Side-chain changes in a minibinder against ferrous iron transport protein A

Target, ferrous iron transport protein A from Thermoanaerobacterales: MGENTIINLIELKENREGEIVLIKAGRAATQRLNEMGLVPGTKVKLVRKGPLRGPVELEVRNSHLVIGYGLASKIYVKIV

Starting design, a minibinder of 93 residues: MKKEREIELPSGKKATLTLTRLSPDNPNSLILILESPGANTIIAFDDSKHVLEDVKEEMKKYFKNPDVIKVLKNIPMLNSILKNIDELYEELQ

The predicted pose of the binder on its target:
Amino acid sequence: MGENTIINLIELKENREGEIVLIKAGRAATQRLNEMGLVPGTKVKLVRKGPLRGPVELEVRNSHLVIGYGLASKIYVKIV
Amino acid sequence: MKKEREIELPSGKKATLTLTRLSPDNPNSLILILESPGANTIIAFDDSKHVLEDVKEEMKKYFKNPDVIKVLKNIPMLNSILKNIDELYEELQ
């Protein structure tokens, strides 16, 4: 944690905030995520994680966002 | 390409239900957006062989949330949303 401030979104603990630094998805998927408000610099709060590689629920501003494990594993955040 | 519908909430207010692909050429991708007064709910999967079922299951979980139940109050509302998701998915194909 202290030596690596950037983590994959699926590693963020429940009820913690992260700031998006990078999305490692294809161009089309990245554009769609950007349109949903998931861009570098955006703060997200991880509300809950589904068991056994289940989807992750995020809070972004006043929106609830549920994304599948595969998509979540392509998003990198720094702990804030 | 997106497909969307306006639905009426029990309050008389309107919400918009939108279905689109995360990746246009990937049938295993799907984004559902429910835009309601004061809040948006977005459900997105990019690599699921049962993507429609996964999206519908997460919508069902949303309706089981006690705060959502108090506001929306409505198993018939959930059934209407699920029917609209099915219809939008057919249009998206």

The site centered on an exposed target strand running from Ser63 to Gly68. The binder's fourth strand lay alongside it, with Asn40, Ile42 and Ala44 forming backbone hydrogen bonds to the target's His64, Val66 and Gly68. Target helices contributed Ala29, Arg32, Leu33, Met36, Leu71 and Lys74 to the site, and another target strand contributed Pro55. All structures and binding effects described here were model predictions, not experimental findings.

1. The double mutation R21M/L22Q altered a loop of the starting design. Arg21 had made a backbone hydrogen bond to target Arg32, while Leu22 had nestled among the target's Ala29, Arg32, Leu33 and Leu71. Per the model, the pair probably lowered affinity greatly, and the starting design was retained. The variant could not be placed on the target with confidence. A polar glutamine may have suited the largely hydrophobic patch poorly, but neither mutation was examined alone.

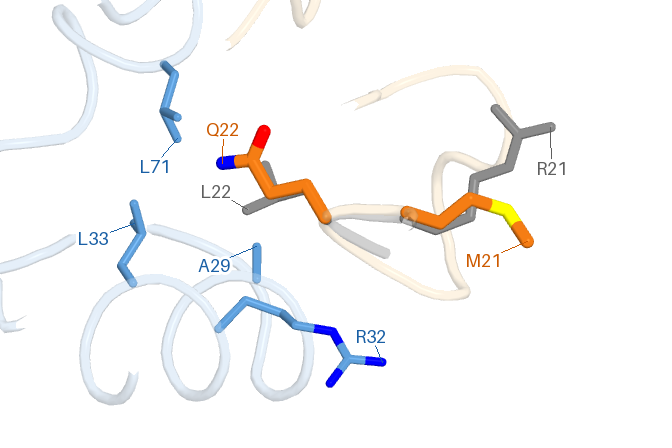
R21M/L22Q laid onto the earlier design's pose, with old side chains gray, new ones orange, and target Ala29, Arg32, Leu33 and Leu71 blue. Dashes in these pictures mark polar contacts in a single prediction; the text follows the consensus of the predictions, so the two can differ.

2. Y62L replaced a tyrosine in the binder's first helix that had made no consistent contact with the target. The predicted effect was favorable for binding, and this variant became the best design so far. Leu62 rested against target Val66, suggesting that a smaller aliphatic side chain fitted that hydrophobic surface better. Elsewhere, binder Asp46 met target Gly70, and target Arg48 formed a salt bridge with binder Glu58 while lying near the similarly charged binder Lys61.

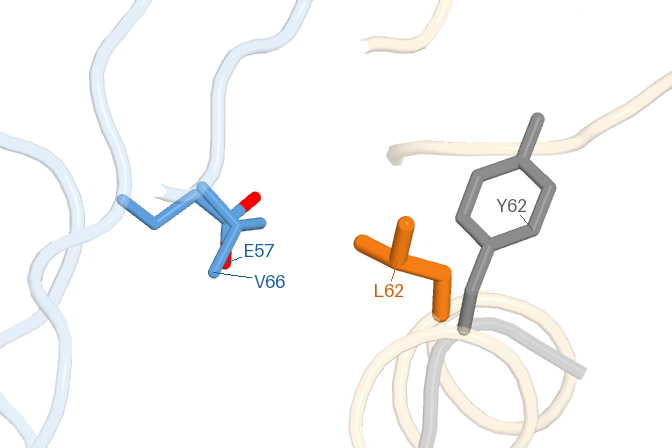
Y62L beside target Glu57 and Val66.

3. T20M lengthened a side chain in the binder's second strand, where threonine had only grazed target Arg32. On this prediction, the mutation would make binding stronger, and it was carried forward. Met20 packed against the arginine, probably because its longer, flexible side chain could reach the hydrocarbon portion of that residue.

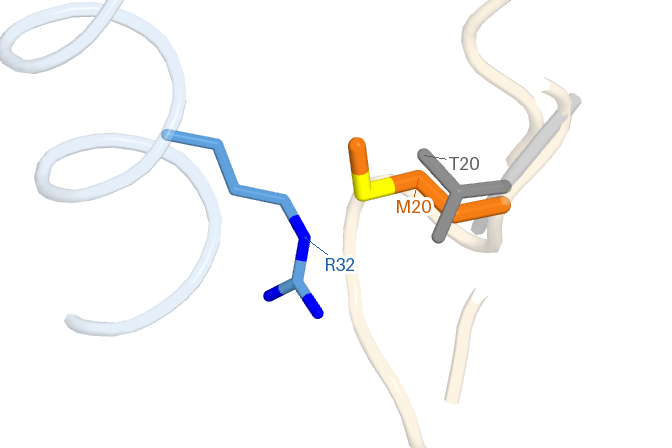
T20M beside target Arg32.

4. T41I exchanged one beta-branched residue for another in the binder's fourth strand, at a position in marginal contact with target His64. There was reason to expect binding to be about as strong as before, and the mutation was not adopted at this step. Isoleucine also only brushed the histidine, so its added hydrophobic surface apparently found little to cover.

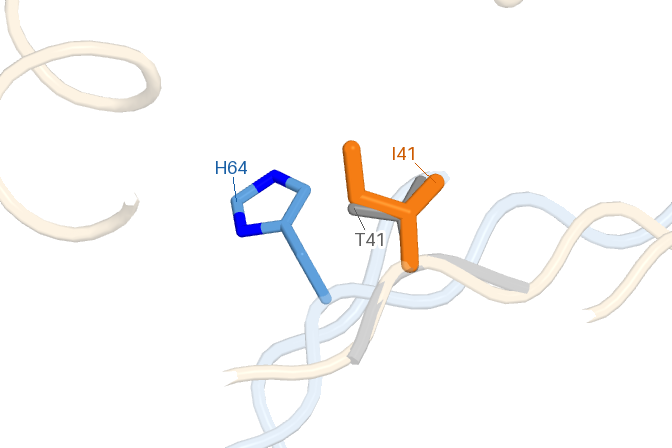
T41I near target His64.

5. F45N removed an aromatic ring from the binder's fourth strand, where it had lain against target Pro55 and Gly68. With this mutation, the binder was predicted to grip the target far less well, and phenylalanine was kept. Asn45 lost the proline and scarcely reached the glycine, while binder Asp46 parted from target Gly70. A short polar amide was presumably a poor substitute for a broad nonpolar face.

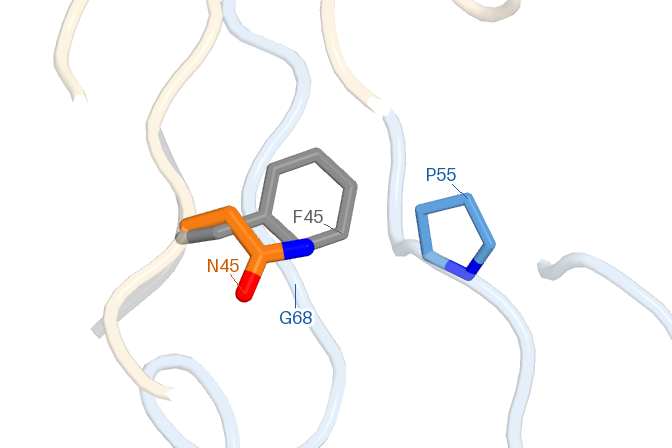
F45N with target Pro55 and Gly68.

6. A44V enlarged a fourth-strand residue of the binder that had engaged target Val66 and Gly68 through backbone hydrogen bonds alone. According to the model, it probably raised affinity, and it joined Y62L and T20M in the best design so far. Valine preserved both bonds and added packing against target Ile67 and Leu71, while binder Leu22 traded target Arg32 for Leu33. The two extra methyl groups likely filled hydrophobic space that alanine had left open.

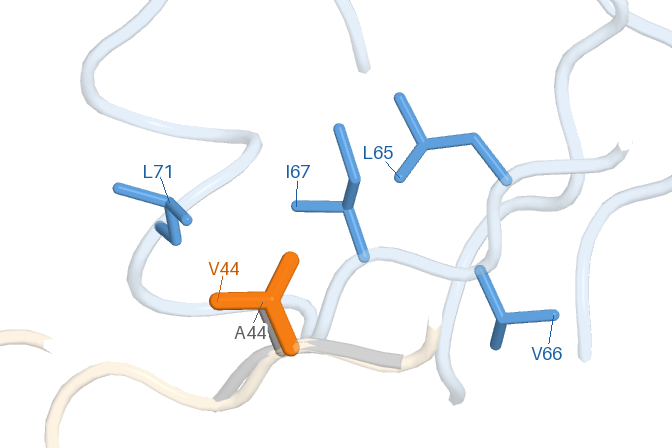
A44V among target Leu65, Val66, Ile67 and Leu71.

7. F45H put a smaller, more polar ring where the binder's phenylalanine had covered target Pro55 and Gly68. Its computed effect on binding was unfavorable, and the variant was set aside. Histidine held the glycine contact but lost the proline, which suggested that the position needed a ring large and nonpolar enough to span both.

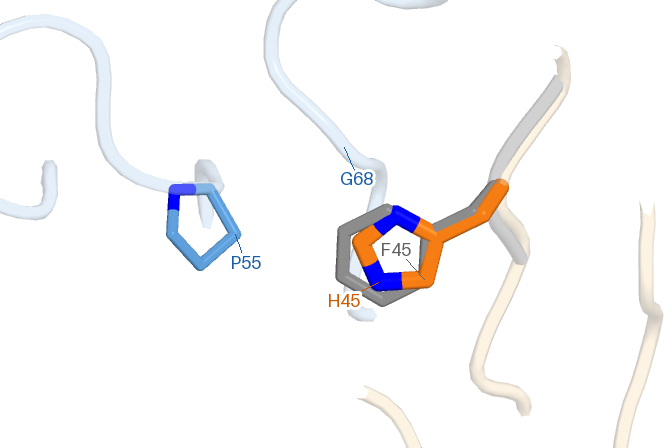
F45H with target Pro55 and Gly68.

8. N40Y changed a residue early in the binder's fourth strand. In the best design so far, Asn40 had touched target Ser63 and formed backbone hydrogen bonds with target Asn62 and His64. By this prediction, tyrosine would make binding weaker, so asparagine stayed. Tyr40 retained the serine contact and the histidine bond, and new backbone hydrogen bonds linked it to that serine and binder Leu22 to target Arg32. The bond to target Asn62 disappeared, however, perhaps because the bulky ring disturbed the end of the strand pairing.

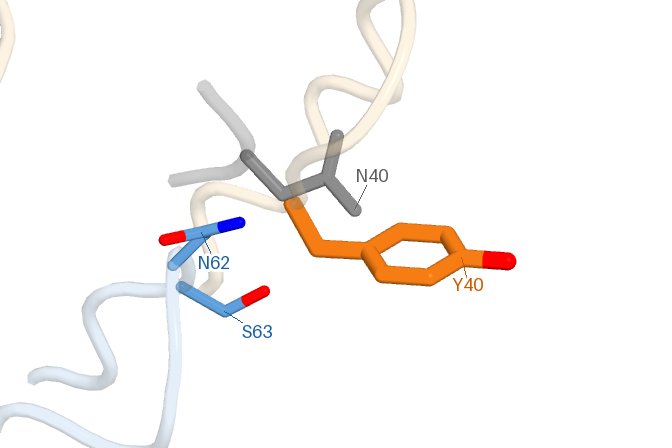
N40Y beside target Asn62 and Ser63.

9. I42L moved the branch point of a fourth-strand binder side chain that had packed against target Met36 and Leu65, with its backbone bonded to target His64 and Val66. The model gave reason to expect weaker binding, and isoleucine was retained. Leucine kept all of these contacts, so they did not explain the difference. Binder Leu22 did lose touch with target Leu71, possibly reflecting a small shift in how the binder sat.

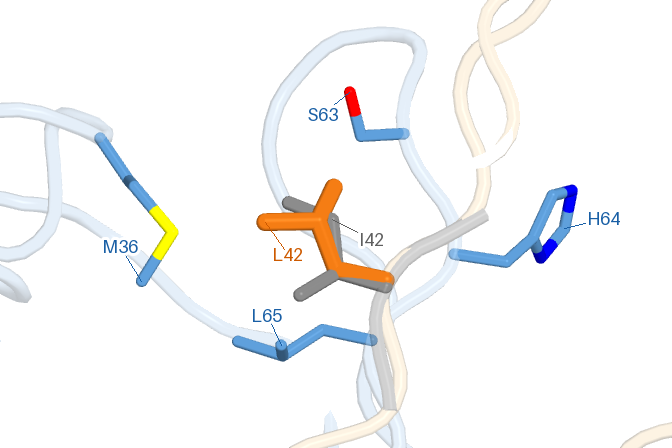
I42L with target Met36, Ser63, His64 and Leu65.

10. V55P placed proline in the binder's first helix, at a position with no persistent target contact. With this change, the binder was expected to hold the target far more weakly, and the variant was discarded. No reliable bound arrangement emerged. Proline lacks the amide hydrogen needed for helical hydrogen bonding, so the likely cause was damage to the binder's own fold.

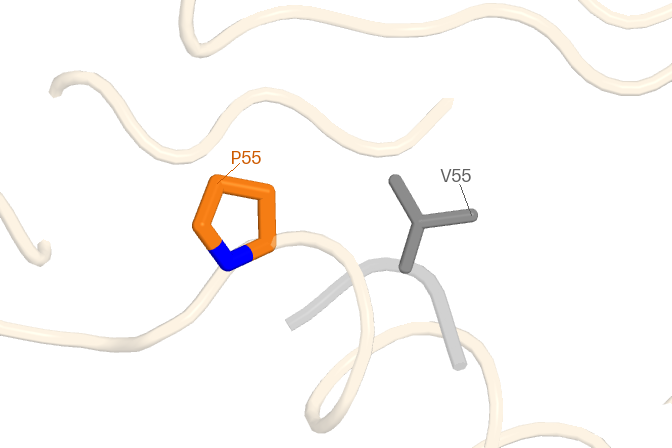
V55P laid onto the earlier design's pose, with no target residue close enough to be drawn.

11. I42T/L62H made two hydrophobic binder positions more polar. Ile42, in the paired strand, had rested on target Met36 and Leu65, and Leu62, in the first helix, on target Val66. Per the model, the combination probably reduced affinity sharply, and neither mutation was kept. Thr42 preserved its packing partners and backbone bonds, whereas His62 left the valine for target His64. Target Arg32 lost its hydrogen bond with binder Arg21 but regained binder Leu22, and binder Lys61 approached the like charge of target Arg48. Poorer hydrophobic burial was a plausible cause, although the two mutations' shares could not be separated.

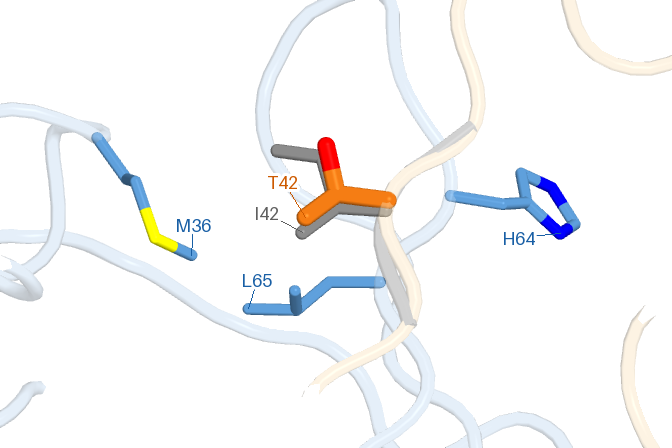
The I42T mutation with target Met36, His64 and Leu65.

12. L62Y restored the binder's original tyrosine in place of the leucine that had contacted target Val66. The modelled effect was unfavorable for binding, so leucine remained. Tyrosine now lay against target His64, as histidine had in the preceding variant. Together with variant 2, this suggested that covering the valine was worth more at this position than touching the histidine.

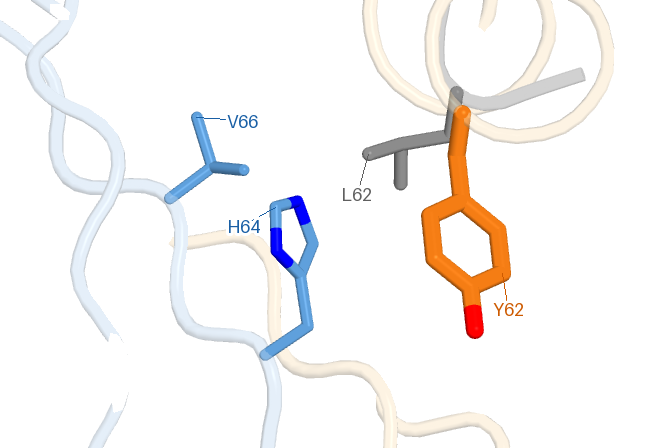
L62Y beside target His64 and Val66.

13. D46L removed a negative charge from the binder's fourth strand. Asp46 had packed against target Gly70 and Leu71, hydrogen-bonded to that leucine's backbone, and formed a salt bridge with target Lys74. On this prediction, the mutation would make binding much weaker, and aspartate was kept. The model found no convincing placement for the variant. A leucine side chain could supply neither polar interaction and may also have crowded the target backbone.

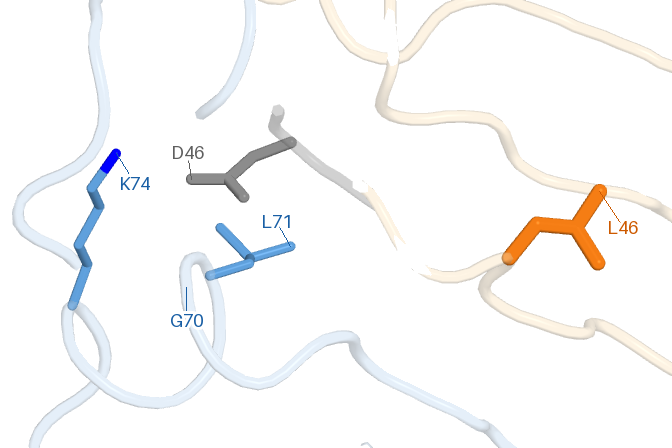
D46L laid onto the earlier design's pose, with target Gly70, Leu71 and Lys74.

14. F45M substituted a flexible hydrophobic chain for the binder ring that had spanned target Pro55 and Gly68. There was reason to expect weaker binding, and the best design so far was unchanged. Methionine made only glancing contact with the glycine, and neighboring binder Asp46 lost its interactions with target Leu71 and Lys74. Hydrophobicity without the flat, rigid ring appeared insufficient to seat this end of the strand.

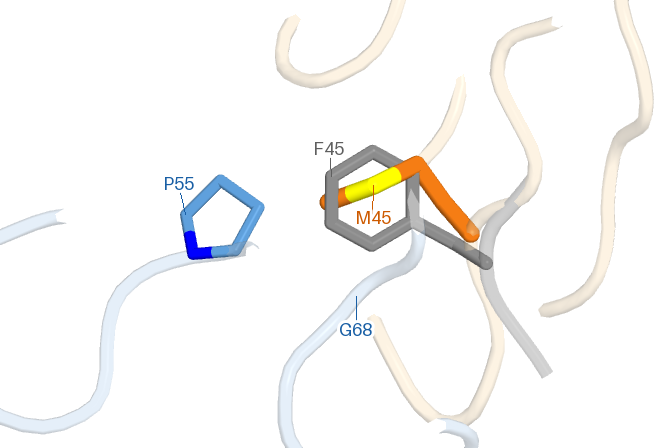
F45M with target Pro55 and Gly68.

15. F45L put a branched aliphatic residue at the same binder position, again replacing the ring over target Pro55 and Gly68. With leucine, the binder's computed grip was far worse, and the mutation was dropped. Leu45 reached only the proline, and binder Asp46 lost its salt bridge to target Lys74. Binder Leu22 shifted from target Leu33 to Arg32, while target Arg48 paired with binder Glu58 and neared binder Lys61. None of the four replacements had covered both the proline and the glycine, which was the likely advantage of phenylalanine.

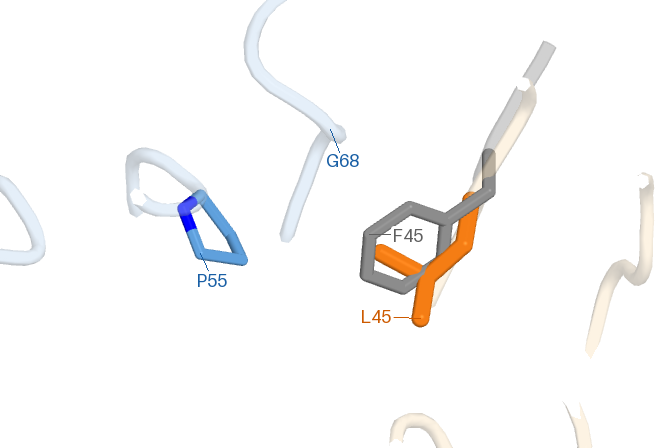
F45L with target Pro55 and Gly68.

16. T41I/E58G combined mutations in the binder's fourth strand and first helix. Thr41 had grazed target His64, and Glu58 had lain against target Pro55 and Val66. Per the model, the pair probably boosted affinity, and both were carried forward. Ile41 still only brushed the histidine, and Gly58 hardly reached the valine. However, binder Phe45 gained target Val66, and target Glu57 gained packing from binder Leu62 and a hydrogen bond from binder Asn65. Binder Asp46 lost its contacts with target Leu71 and Lys74. Removing the glutamate may have let the helix settle closer. The neutrality of T41I in an earlier background pointed toward E58G, but that mutation was never examined alone.

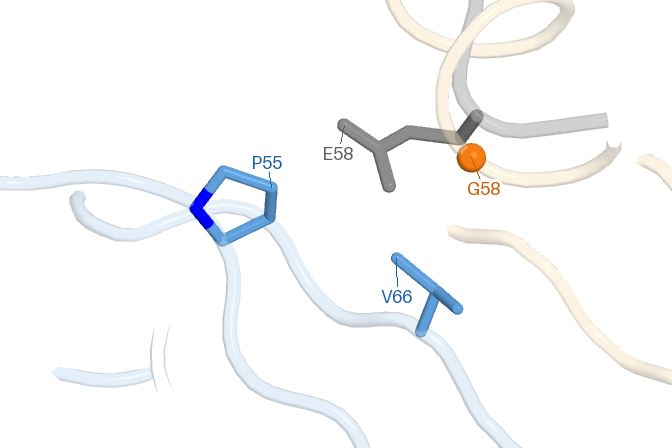
The E58G mutation with target Pro55 and Val66.

17. I43Y introduced a large aromatic residue into the binder's fourth strand, where isoleucine had packed against target Val66. The predicted effect was strongly unfavorable for binding, and isoleucine stayed. The complex could not be modelled confidently, leaving the new contacts unknown. Tyrosine may have been too bulky for the space beside the paired strands.

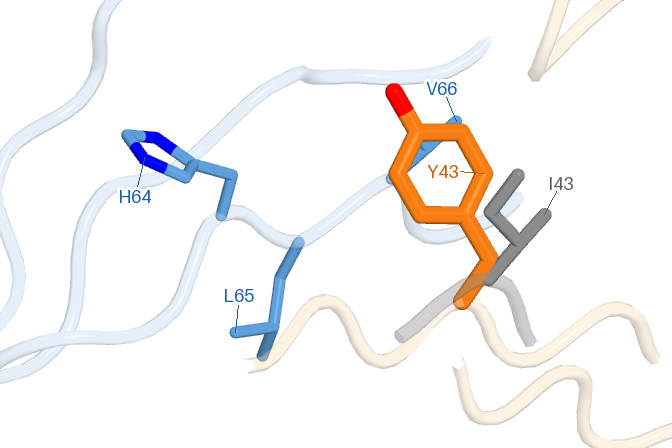
I43Y laid onto the earlier design's pose, with target His64, Leu65 and Val66.

18. N40E/V71K added two charges to the binder. Asn40 had touched target Ser63 and bonded to the backbone of target His64, while Val71, in the second helix, had made no regular target contact. On this prediction, the pair would weaken binding, and it was not adopted. Glu40 kept both contacts and added a hydrogen bond to the serine, and Lys71 formed a salt bridge with target Glu59. Binder Met20, Val44 and Asp46 regained target Arg32, Ile67 and Lys74, respectively, but binder Asn65 and Asp67 lost target Glu57 and His64. Those losses, or the cost of desolvating new charges, may have outweighed the gains.

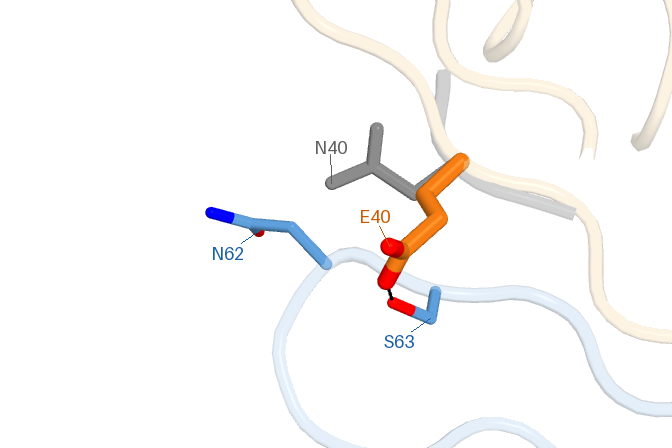
The N40E mutation with target Asn62 and Ser63.

The best design overall was variant 16, which carried T20M/T41I/A44V/E58G/Y62L. Its interface was modelled with confidence, and its predicted binding was far better than that of the starting design.

Final sequence: MKKEREIELPSGKKATLTLMRLSPDNPNSLILILESPGANIIIVFDDSKHVLEDVKEGMKKLFKNPDVIKVLKNIPMLNSILKNIDELYEELQ

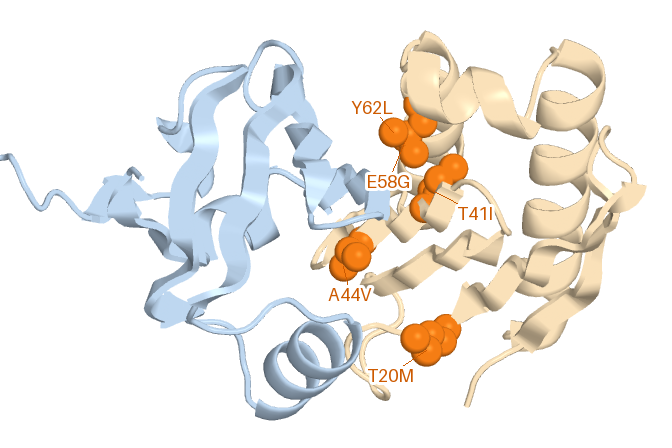
The final complex, with the target pale blue, the binder pale orange, and side chains that differ from the start shown as orange spheres.

The predictions favored a binder strand paired with the target backbone at His64, Val66 and Gly68 and lined with closely fitting hydrophobic side chains. The preferred binder residues were isoleucine at 42 against target Met36 and Leu65, isoleucine at 43 against target Val66, valine at 44 against target Leu71, and phenylalanine at 45 across target Pro55, Val66 and Gly68. Asparagine was preferred to tyrosine at binder position 40.

Around this strand, binder Leu22 and Ile31 covered the target's helical patch. The predictions also favored leucine at binder position 62, glycine at 58 in the company of Ile41, and methionine at 20, although the methionine's contact did not persist. Aspartate was much preferred to leucine at binder position 46, even though the final design lacked its salt bridge. The changes to avoid in the binder, on these predictions, were proline in the first helix, a bulky ring at 43 or 62, loss of the phenyl ring at 45, and combinations that put polar residues at hydrophobic contact positions such as 22, 42 and 62.